# Side-chain changes in an antibody Fv modelled against a sigma factor

The target is a sigma-70 family RNA polymerase sigma factor from Mangrovibacterium.

Target sequence: MLKEGNHDYFLWKRIKAGNGQAFQELYDRYADILFSFGMVYSRDRELVKDCIHDLIFDLYKYRKNLAENDNIRNYLFKSLKRKVLASAKKNLRLVYSENLTQETGNELRETDADENEDQQDQLSRINRLIGQLPEKQREILNLKFQLEMPYHEISGIMDISVESVRTSVYRSIKTIREQLEGKDMILFFVLMKEYSQLN

Starting Fv, with each chain numbered sequentially: VH: EVQLVQSGRGLVRPGGSLRLSCAASGFEDDDDLLSWVRQGPGMGLEWVSTILDIFESTYYVDSVKGRFTISRDNSKDTLFLHMTSLRAEDTAVYYCAKPPLGVLRRGDRDSWGQGTLVTVSS VL: DIVMTQSPSTLSASVGDRVTITCRASQSISSYLAWYQQKPGKAPKLLMYKGSNLYTGVPSRFSGSGSGTEFTLTISSLQTDDFATYYCQKISSDPLTFGPGTKVEIK

Predicted complex (target, then binder):
């Protein structure tokens, strides 16, 4: 029985009908998460904002051509990803490939002083380890932990199977776990949440 | 919505064994932290064990190490606590819980099971 | 292991009072602390996470502050529903230790 998504379904119908209140409701519900999502693919905050506004405007302009859609979130995320990547051509870097500490590119400090590792040292180590992952694994990991997306939503965004998403997450974590050599994985999980808070 | 529904209960003698179960519904993925927390009669909360299944990691309070095993059924979203060599001081209400450092989806509640009384008496 | 303490252990207050409960960690836990409310015979309920983040649906009279080793939970105007026992929990790393609790009683 297909009864989920009734709110989005009715919102989508109103969007297709050109209801102005529906566009405001769409913006109010989705603008913040769309911004966070767009920032995975570009560090340029204004570019991401412009792409979101372009997306909303395109929905209005081309509303009569919109297909019936029970998964408005997936449509919005895929559309924004496409717009951000296209607009970011002159900036050829995806945000998930780095933050400022990754770009420092200086020395790796493997040995800690005496067990009392600073949380900042751990966070820097995690950033480095994530940066060494293959590009697709980094994207999936950022969507999974930075955006807190479920596997099925990532699957829809990246056009790969749910099992491929799950396998990619598992491999990424296994690789990172091997580099951490039995350190507290609860702390690692906590620090991955901090990683998602970096601007 | 994530929900934790406990099953099992037990009256056991010292040295006995028991398994507690916690059905976790509403989870889409297997990457959440899950814990067991207990509360003895008239006592405060005591963290017992945590599993972080996707990281293949388990953790235990010192008083239960070697006696208790936390596990998760990968196909049914069921959390278990296998208890052996039970002692009188293990008498408590046992809760399964999702600590607030896992993924908190929009609309998720803080999730605690309803509690299971375990009594260890001679 | 990091020891968690709470003060006071018991607190008597009247409806309308401002109530402050303190939780201390023996070493820094950054901001990774949760607060819970528990009534007799019931499972605990989350109030605050990461020190100062109010959990969804919790009344705004509850607030949390602090970082590092000292944290406070404040109830700005105590209500009848707020008479309960309050626990903090370290959520930064293994072990996920609870404080011993603070019982808030009607005066």
């Amino acid at each position: 029985m297909l009864k989920e998504g009734n709110h989005d379904y009715f919102l989508w119908k109103r969007i297709k009908a050109g209801n102005g209140q529906a566009f405001q409701e769409l913006y109010d519900r989705y603008a913040d998460i769309l911004f966070s999502f767009g920032m995975v693919y570009s560090r340029d905050r204004e570019l991401v904002k412009d792409c979101i506004h372009d997306l909303i405007f395109d929905l209005y302009k081309y509303r009569k051509n919109l297909a019936e859609n029970d998964n408005i979130r997936n449509y919005l995320f895929k559309s924004l990803k496409r717009k951000v990547l296209a607009s970011a051509k002159k900036n050829l870097r995806l945000v998930y490939s780095e933050n400022l500490t990754q770009e420092t590119g200086n020395e790796l400090r493997e040995t800690d002083a005496d067990e009392n590792e600073d949380q900042q040292d751990q966070l820097s180590r995690i950033n480095r380890l994530i940066g060494q992952l293959p590009e697709k694994q980094r994207e999936i990991l950022n969507l999974k932990f930075q955006l807190e997306m479920p596997y099925h939503e990532i699957s829809g965004i990246m056009d790969i199977s749910v099992e491929s998403v799950r396998t990619s997450v598992y491999r990424s974590i296994k690789t990172i776990r091997e580099q951490l050599e039995g350190k507290d994985m609860i702390l690692f999980f906590v620090l991955m949440k901090e990683y998602s808070q970096l601007n | 919505e994530v929900q934790l529904v406990q099953s099992g209960r037990g009256l056991v003698r010292p040295g006995g064994s028991l398994r507690l179960s916690c059905a976790a519904s509403g989870f889409e993925d297997d990457d959440d932290l899950l814990s067991w927390v207990r509360q003895g009669p008239g006592m405060g909360l005591e963290w017992v064990s945590t599993i972080l299944d996707i990281f293949e990691s388990t953790y235990y309070v010192d008083s239960v190490k070697g006696r208790f095993t936390i596990s998760r059924d990968n196909s049914k979203d069921t959390l278990f606590l296998h208890m052996t060599s039970l002692r009188a001081e293990d008498t408590a209400v046992y809760y399964c819980a999702k600590p607030p450092l896992g993924v908190l989806r929009r609309g998720d509640r803080d999730s605690w099971g309803q509690g299971t009384l375990v009594t260890v008496s001679s | 292991d990091i020891v968690m303490t709470q003060s006071p252990s018991t607190l008597s207050a009247s409806v309308g009072d401002r109530v402050t409960i303190t939780c201390r960690a023996s070493q820094s836990i950054s901001s990774y602390l949760a607060w819970y409310q528990q009534k007799p015979g019931k499972a605990p309920k989350l109030l605050m996470y990461k020190g100062s983040n109010l959990y969804t649906g919790v009344p705004s009279r509850f607030s949390g502050s602090g970082s590092g080793t000292e944290f406070t939970l404040t109830i700005s105007s105590l209500q009848t529903d707020d008479f309960a026992t309050y626990y903090c929990q370290k959520i930064s790393s293994d072990p996920l230790t609870f404080g011993p609790g603070t019982k808030v009683e009607i005066k």

All structures and binding outcomes below are predictions, and none comes from a measurement.

Design 1. VH I54V/Y59T changes two CDR-H2 residues: I54 rests on target I173, while Y59 lies against target I186 and hydrogen-bonds to the target's M185 backbone. The prediction is about level with the starting design, which remains the parent. VH V54 moves to target Y170, and VH T59 only grazes target I186. VL D94 now also meets target I186, which may offset the loss of the ring.

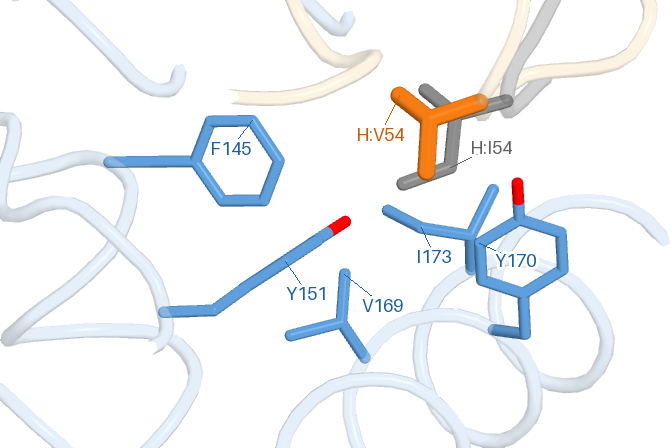
VH I54V near target Y170 and I173, with the old side chain in gray, the new one in orange and target residues in blue. These views use one predicted model apiece and draw its polar contacts as dashes; some don't hold up in repeat predictions, and the text doesn't count them.

Design 2. VH D32Q is paired with VL S92K. The CDR-H1 aspartate has no stable contact, and the CDR-L3 serine brushes target I186, L187 and V190. The pair comes out ahead in the prediction and becomes the parent. VL K92 hydrogen-bonds to target Q119 and lies along it and L187, while VH Q32 stays unengaged. Lysine's long chain and polar tip plausibly suit this mixed surface, although neither change is tested alone.

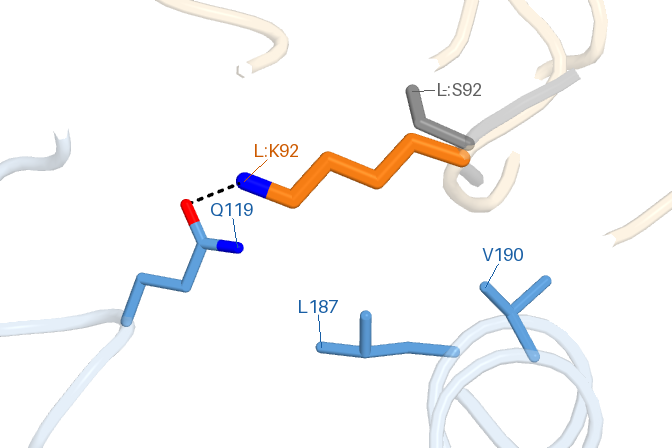
VL S92K with target Q119, L187 and V190.

Design 3. VH L101V/V103G/L104R/R105F alters CDR-H3. In the parent, L101 sits on target F189 and V190, V103 skims target E148, K193 and E194, L104 has no lasting contact, and R105 leans on target E148. The calculation favors the new loop, and it is carried forward.

VH V101 keeps both hydrophobic partners and adds target K193. VH R104 forms a salt bridge with target D32, and VH F105 settles against target D32, I33, S36 and L147. The backbones of VH G103, R104 and F105 all hydrogen-bond to target E148. Together the changes seem to match charge and shape to a new patch, with glycine perhaps letting the backbone approach. Elsewhere, VH D31 gains a salt bridge with target K193.

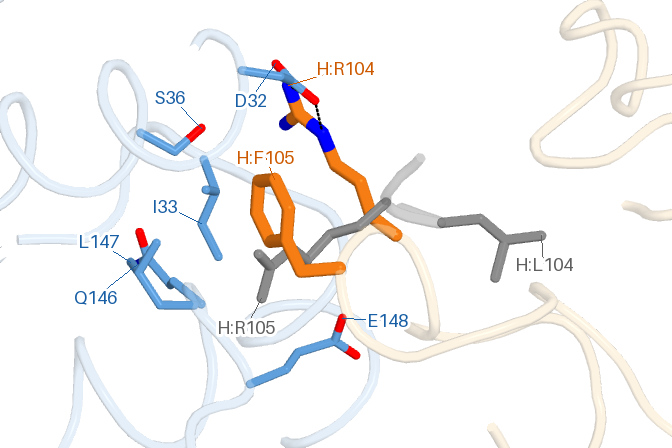
VH R105F and L104R with target D32, I33, S36, L147 and E148, the old binder overlaid on the new pose.

Design 4. VH V101L/F105V replaces the valine on target F189, V190 and K193 and the ring on target D32, I33, S36 and L147. It scores below the parent and is dropped. VH L101 retains target F189 and V190, but VH V105 finds no steady partner. Valine is probably too short for the patch the ring covers, though the leucine may share responsibility.

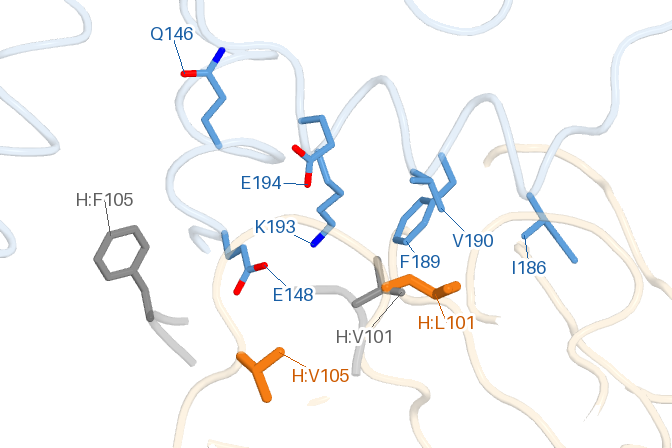
VH V101L and F105V with target E148, F189, V190 and K193.

Design 5. In VH L52P/R104A, the CDR-H2 leucine touches target F189, and the arginine engages target D32 and E148. The result is a large predicted loss, so the parent stays. The pose shifts, VH P52 meets target M185 instead, and VH A104 loses contact. Alanine cannot make the salt bridge, and proline may distort its loop, so either could contribute.

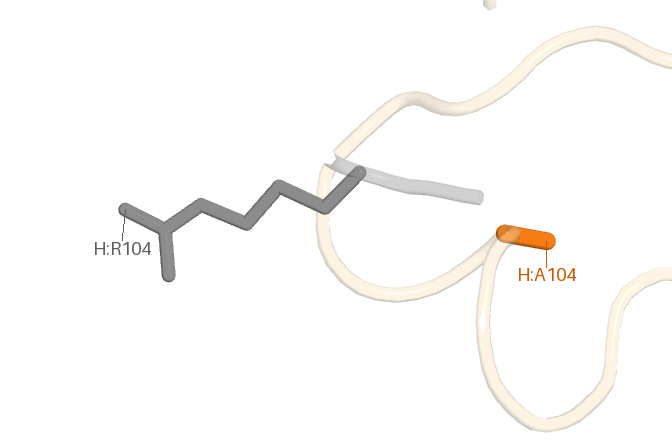
VH R104A with the old binder overlaid on the new pose, where no target residue is near enough to draw.

Design 6. VH S57N/P100A/R109K is combined with VL S30D. VH S57 and P100 lightly touch target M185 and E194 respectively, VH R109 forms a salt bridge with E194, and VL S30 hydrogen-bonds to target Q119. The design falls behind in the prediction and is not kept. VH N57 closes on target M185, but VH A100 and K109 disengage and VL D30 only brushes target Q119. The missing polar links are a likely cost, and keeping a positive charge at VH 109 does not preserve the salt bridge here.

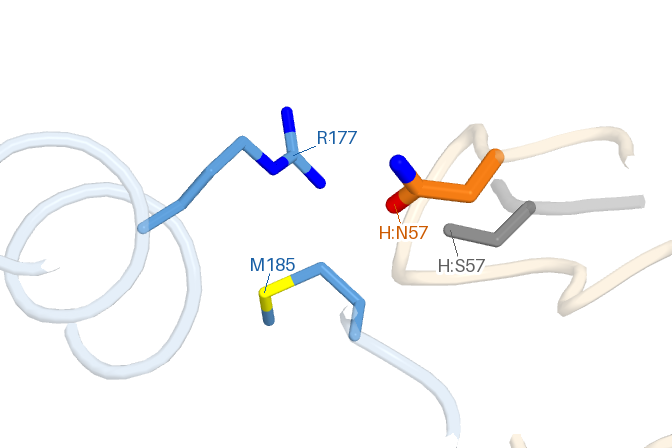
VH S57N with target R177 and M185.

Design 7. VH D30V/G102H changes an aspartate hydrogen-bonded to target Y151 and a glycine whose backbone bonds to target E194. The calculation disfavors it, leaving the parent in place. VH V30 has no stable contact, and VH H102 merely grazes target K193. Valine lacks a hydrogen-bonding side chain, and histidine may disturb a backbone shape that glycine allows.

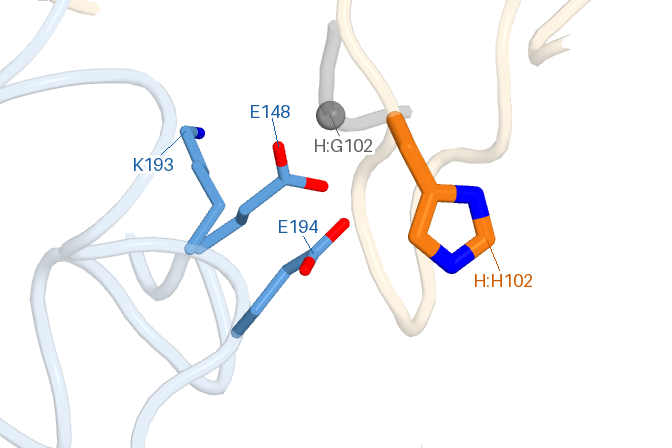
VH G102H with target E148, K193 and E194.

Design 8. VH D31S/L52I/R104K/R109S replaces the leucine on target F189 and three charged residues: D31, which touches target K144 and pairs with K193, and R104 and R109, paired with target D32 and E194. It scores far below the parent and is discarded. VH I52 reaches both target I186 and F189, but all three salt bridges vanish and VH V101 leaves target F189 and V190. The combined loss of charge pairing probably matters, and lysine again fails to stand in for arginine.

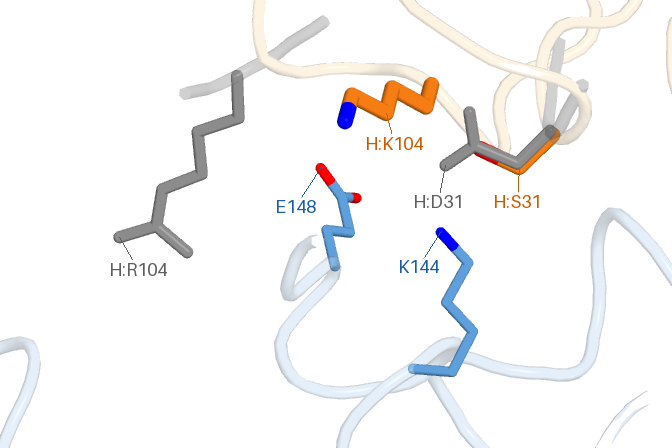
VH R104K and D31S with target K144 and E148, the old binder overlaid on the new pose.

Design 9. VH F55N/Y59F alters two CDR-H2 rings. F55 nestles among target F145, I173, M185, F188 and F189, with a backbone bond to R177, while Y59 contacts target M185 and I186. A predicted loss follows, and the parent is retained. VH N55 keeps only target I173, and VH F59 keeps I186 without the hydrogen bond to M185. A small polar amide is likely a poor filler for so hydrophobic a pocket.

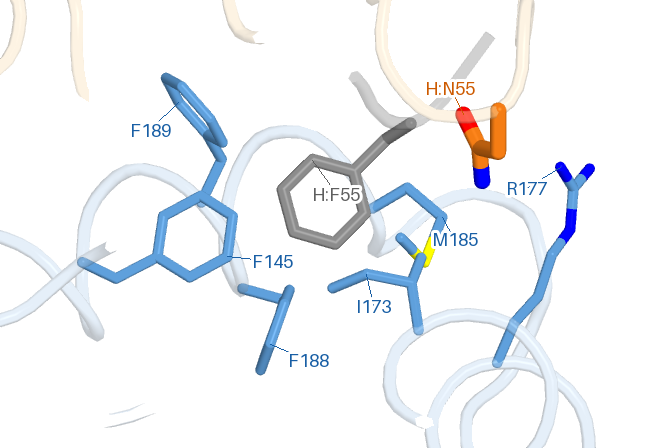
VH F55N with target F145, I173, M185, F188 and F189.

Design 10. VH D29W/F55I/E56H accompanies VL Y32Q. VH D29 pairs with target K144 and touches P150 and Y151, VH F55 fills its pocket, and VH E56 skims target R177. VL Y32 covers target V190, L191 and E194. The design comes out far behind in the prediction and is set aside. VH W29 disengages, VH H56 meets target Y170, and VL Q32 keeps only target V190. VH I55 holds target I173 and M185 but loses the phenylalanines, suggesting that hydrophobicity alone does not replace the ring, although the other changes confound this.

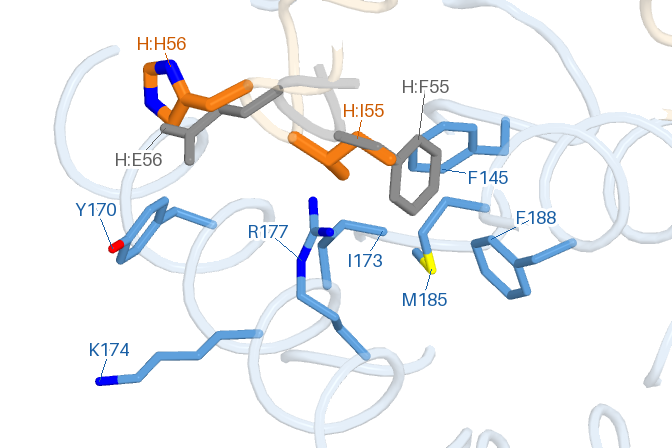
VH F55I and E56H with target Y170, I173, R177, M185 and F188.

Design 11. VH Y59F/R109Y removes the hydroxyl from the tyrosine at target M185 and I186 and replaces the arginine paired with target E194. The calculation strongly disfavors it, and the parent stands. In a shifted pose, VH F59 lies on target D184 and M185, and VH Y109 has no steady partner. Since design 1 tolerates losing the tyrosine, the broken salt bridge is the likelier cause.

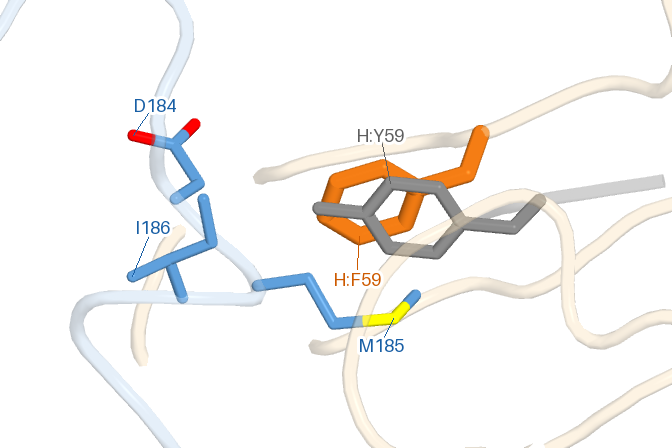
VH Y59F with target D184, M185 and I186.

Design 12. VH L52I and VL S93N change residues resting on target F189 and L187 respectively. This gives a predicted gain and a new parent. VH I52 spans target I186 and F189, while VL N93 only brushes target Q122, I186 and L187. The VH Y59 hydrogen bond disappears, so it seems dispensable. Isoleucine's branching may fit this hydrophobic surface better. If so, the other changes in design 8 outweigh that benefit, but it is never tested alone.

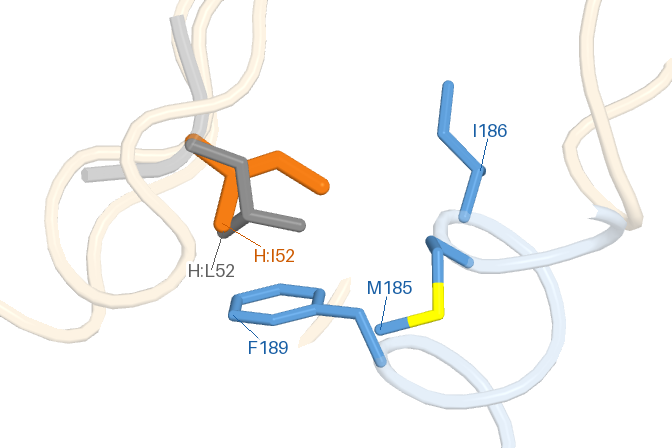
VH L52I with target M185, I186 and F189.

Design 13. VH D30E/F55H is joined by VL S28W/D94A. VH D30 engages target K144 and Y151, and VH F55 occupies the hydrophobic pocket. VL S28 skims target E115 and E117, and VL D94 rests on target I186. The design scores well below the parent and is not adopted. The pose shifts, with VH E30 pairing with target R166, VL W28 touching target N116, and the VL A94 backbone bonding to target D184. VH H55 hydrogen-bonds to the backbone of target Y170 and K174 but leaves M185, F188 and F189. These polar links apparently do not repay the lost hydrophobic burial.

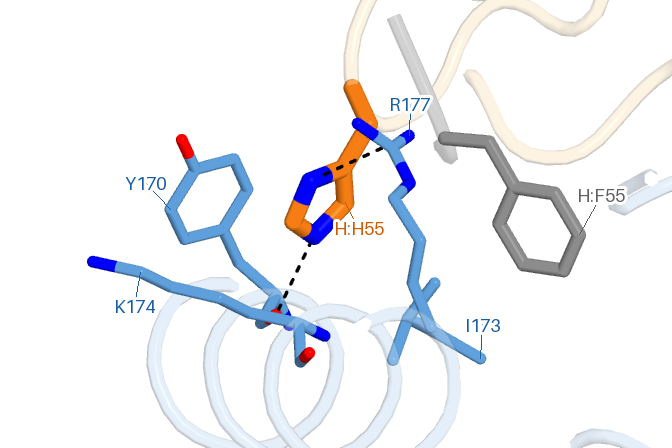
VH F55H with target Y170, I173, K174 and R177, the old binder overlaid on the new pose.

Design 14. VH D31S is paired with VL D94N. The VH aspartate lies against target K144, F145 and K193, forming a salt bridge with K193 despite the nearby negative charge of target E148. The VL aspartate touches target I186. The prediction puts this design behind the parent, which is kept. VL N94 adds target D184, but VH S31 loses target K193, and VH G102 and G103 lose their backbone bonds. The salt bridge may be worth more than relief from the repulsion.

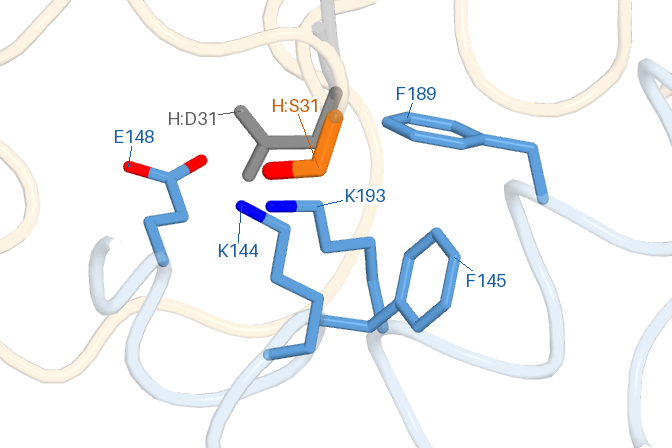
VH D31S with target K144, F145, E148 and K193.

Design 12 is the best overall, scoring far above the start with a confidently predicted interface. It carries VH D32Q/L52I/L101V/V103G/L104R/R105F and VL S92K/S93N.

Final Fv: VH: EVQLVQSGRGLVRPGGSLRLSCAASGFEDDDQLLSWVRQGPGMGLEWVSTIIDIFESTYYVDSVKGRFTISRDNSKDTLFLHMTSLRAEDTAVYYCAKPPVGGRFRGDRDSWGQGTLVTVSS VL: DIVMTQSPSTLSASVGDRVTITCRASQSISSYLAWYQQKPGKAPKLLMYKGSNLYTGVPSRFSGSGSGTEFTLTISSLQTDDFATYYCQKIKNDPLTFGPGTKVEIK

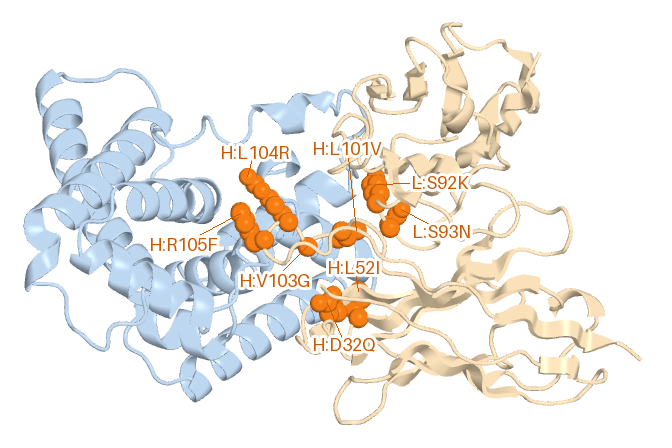
The final complex, with the target in pale blue, the binder in pale orange and the changed side chains as orange spheres.

The predictions favor hydrophobic coverage of target I173, M185, I186, F188, F189 and V190, supplied by phenylalanine at VH 55 and branched side chains at VH 52 and 101. A second phenylalanine, at VH 105, covers target I33 and L147, while glycines at VH 102 and 103 offer backbone bonds to target E194 and E148. Around these, the calculation favors aspartates at VH 30 and 31 facing target K144 and K193, arginines at VH 104 and 109 facing target D32 and E194, and a long side chain such as lysine at VL 92 along target L187.

Designs that replace either phenylalanine, remove those charges or swap either arginine for lysine are disfavored and best avoided. Because changes always come in groups, these preferences for individual positions remain inferences.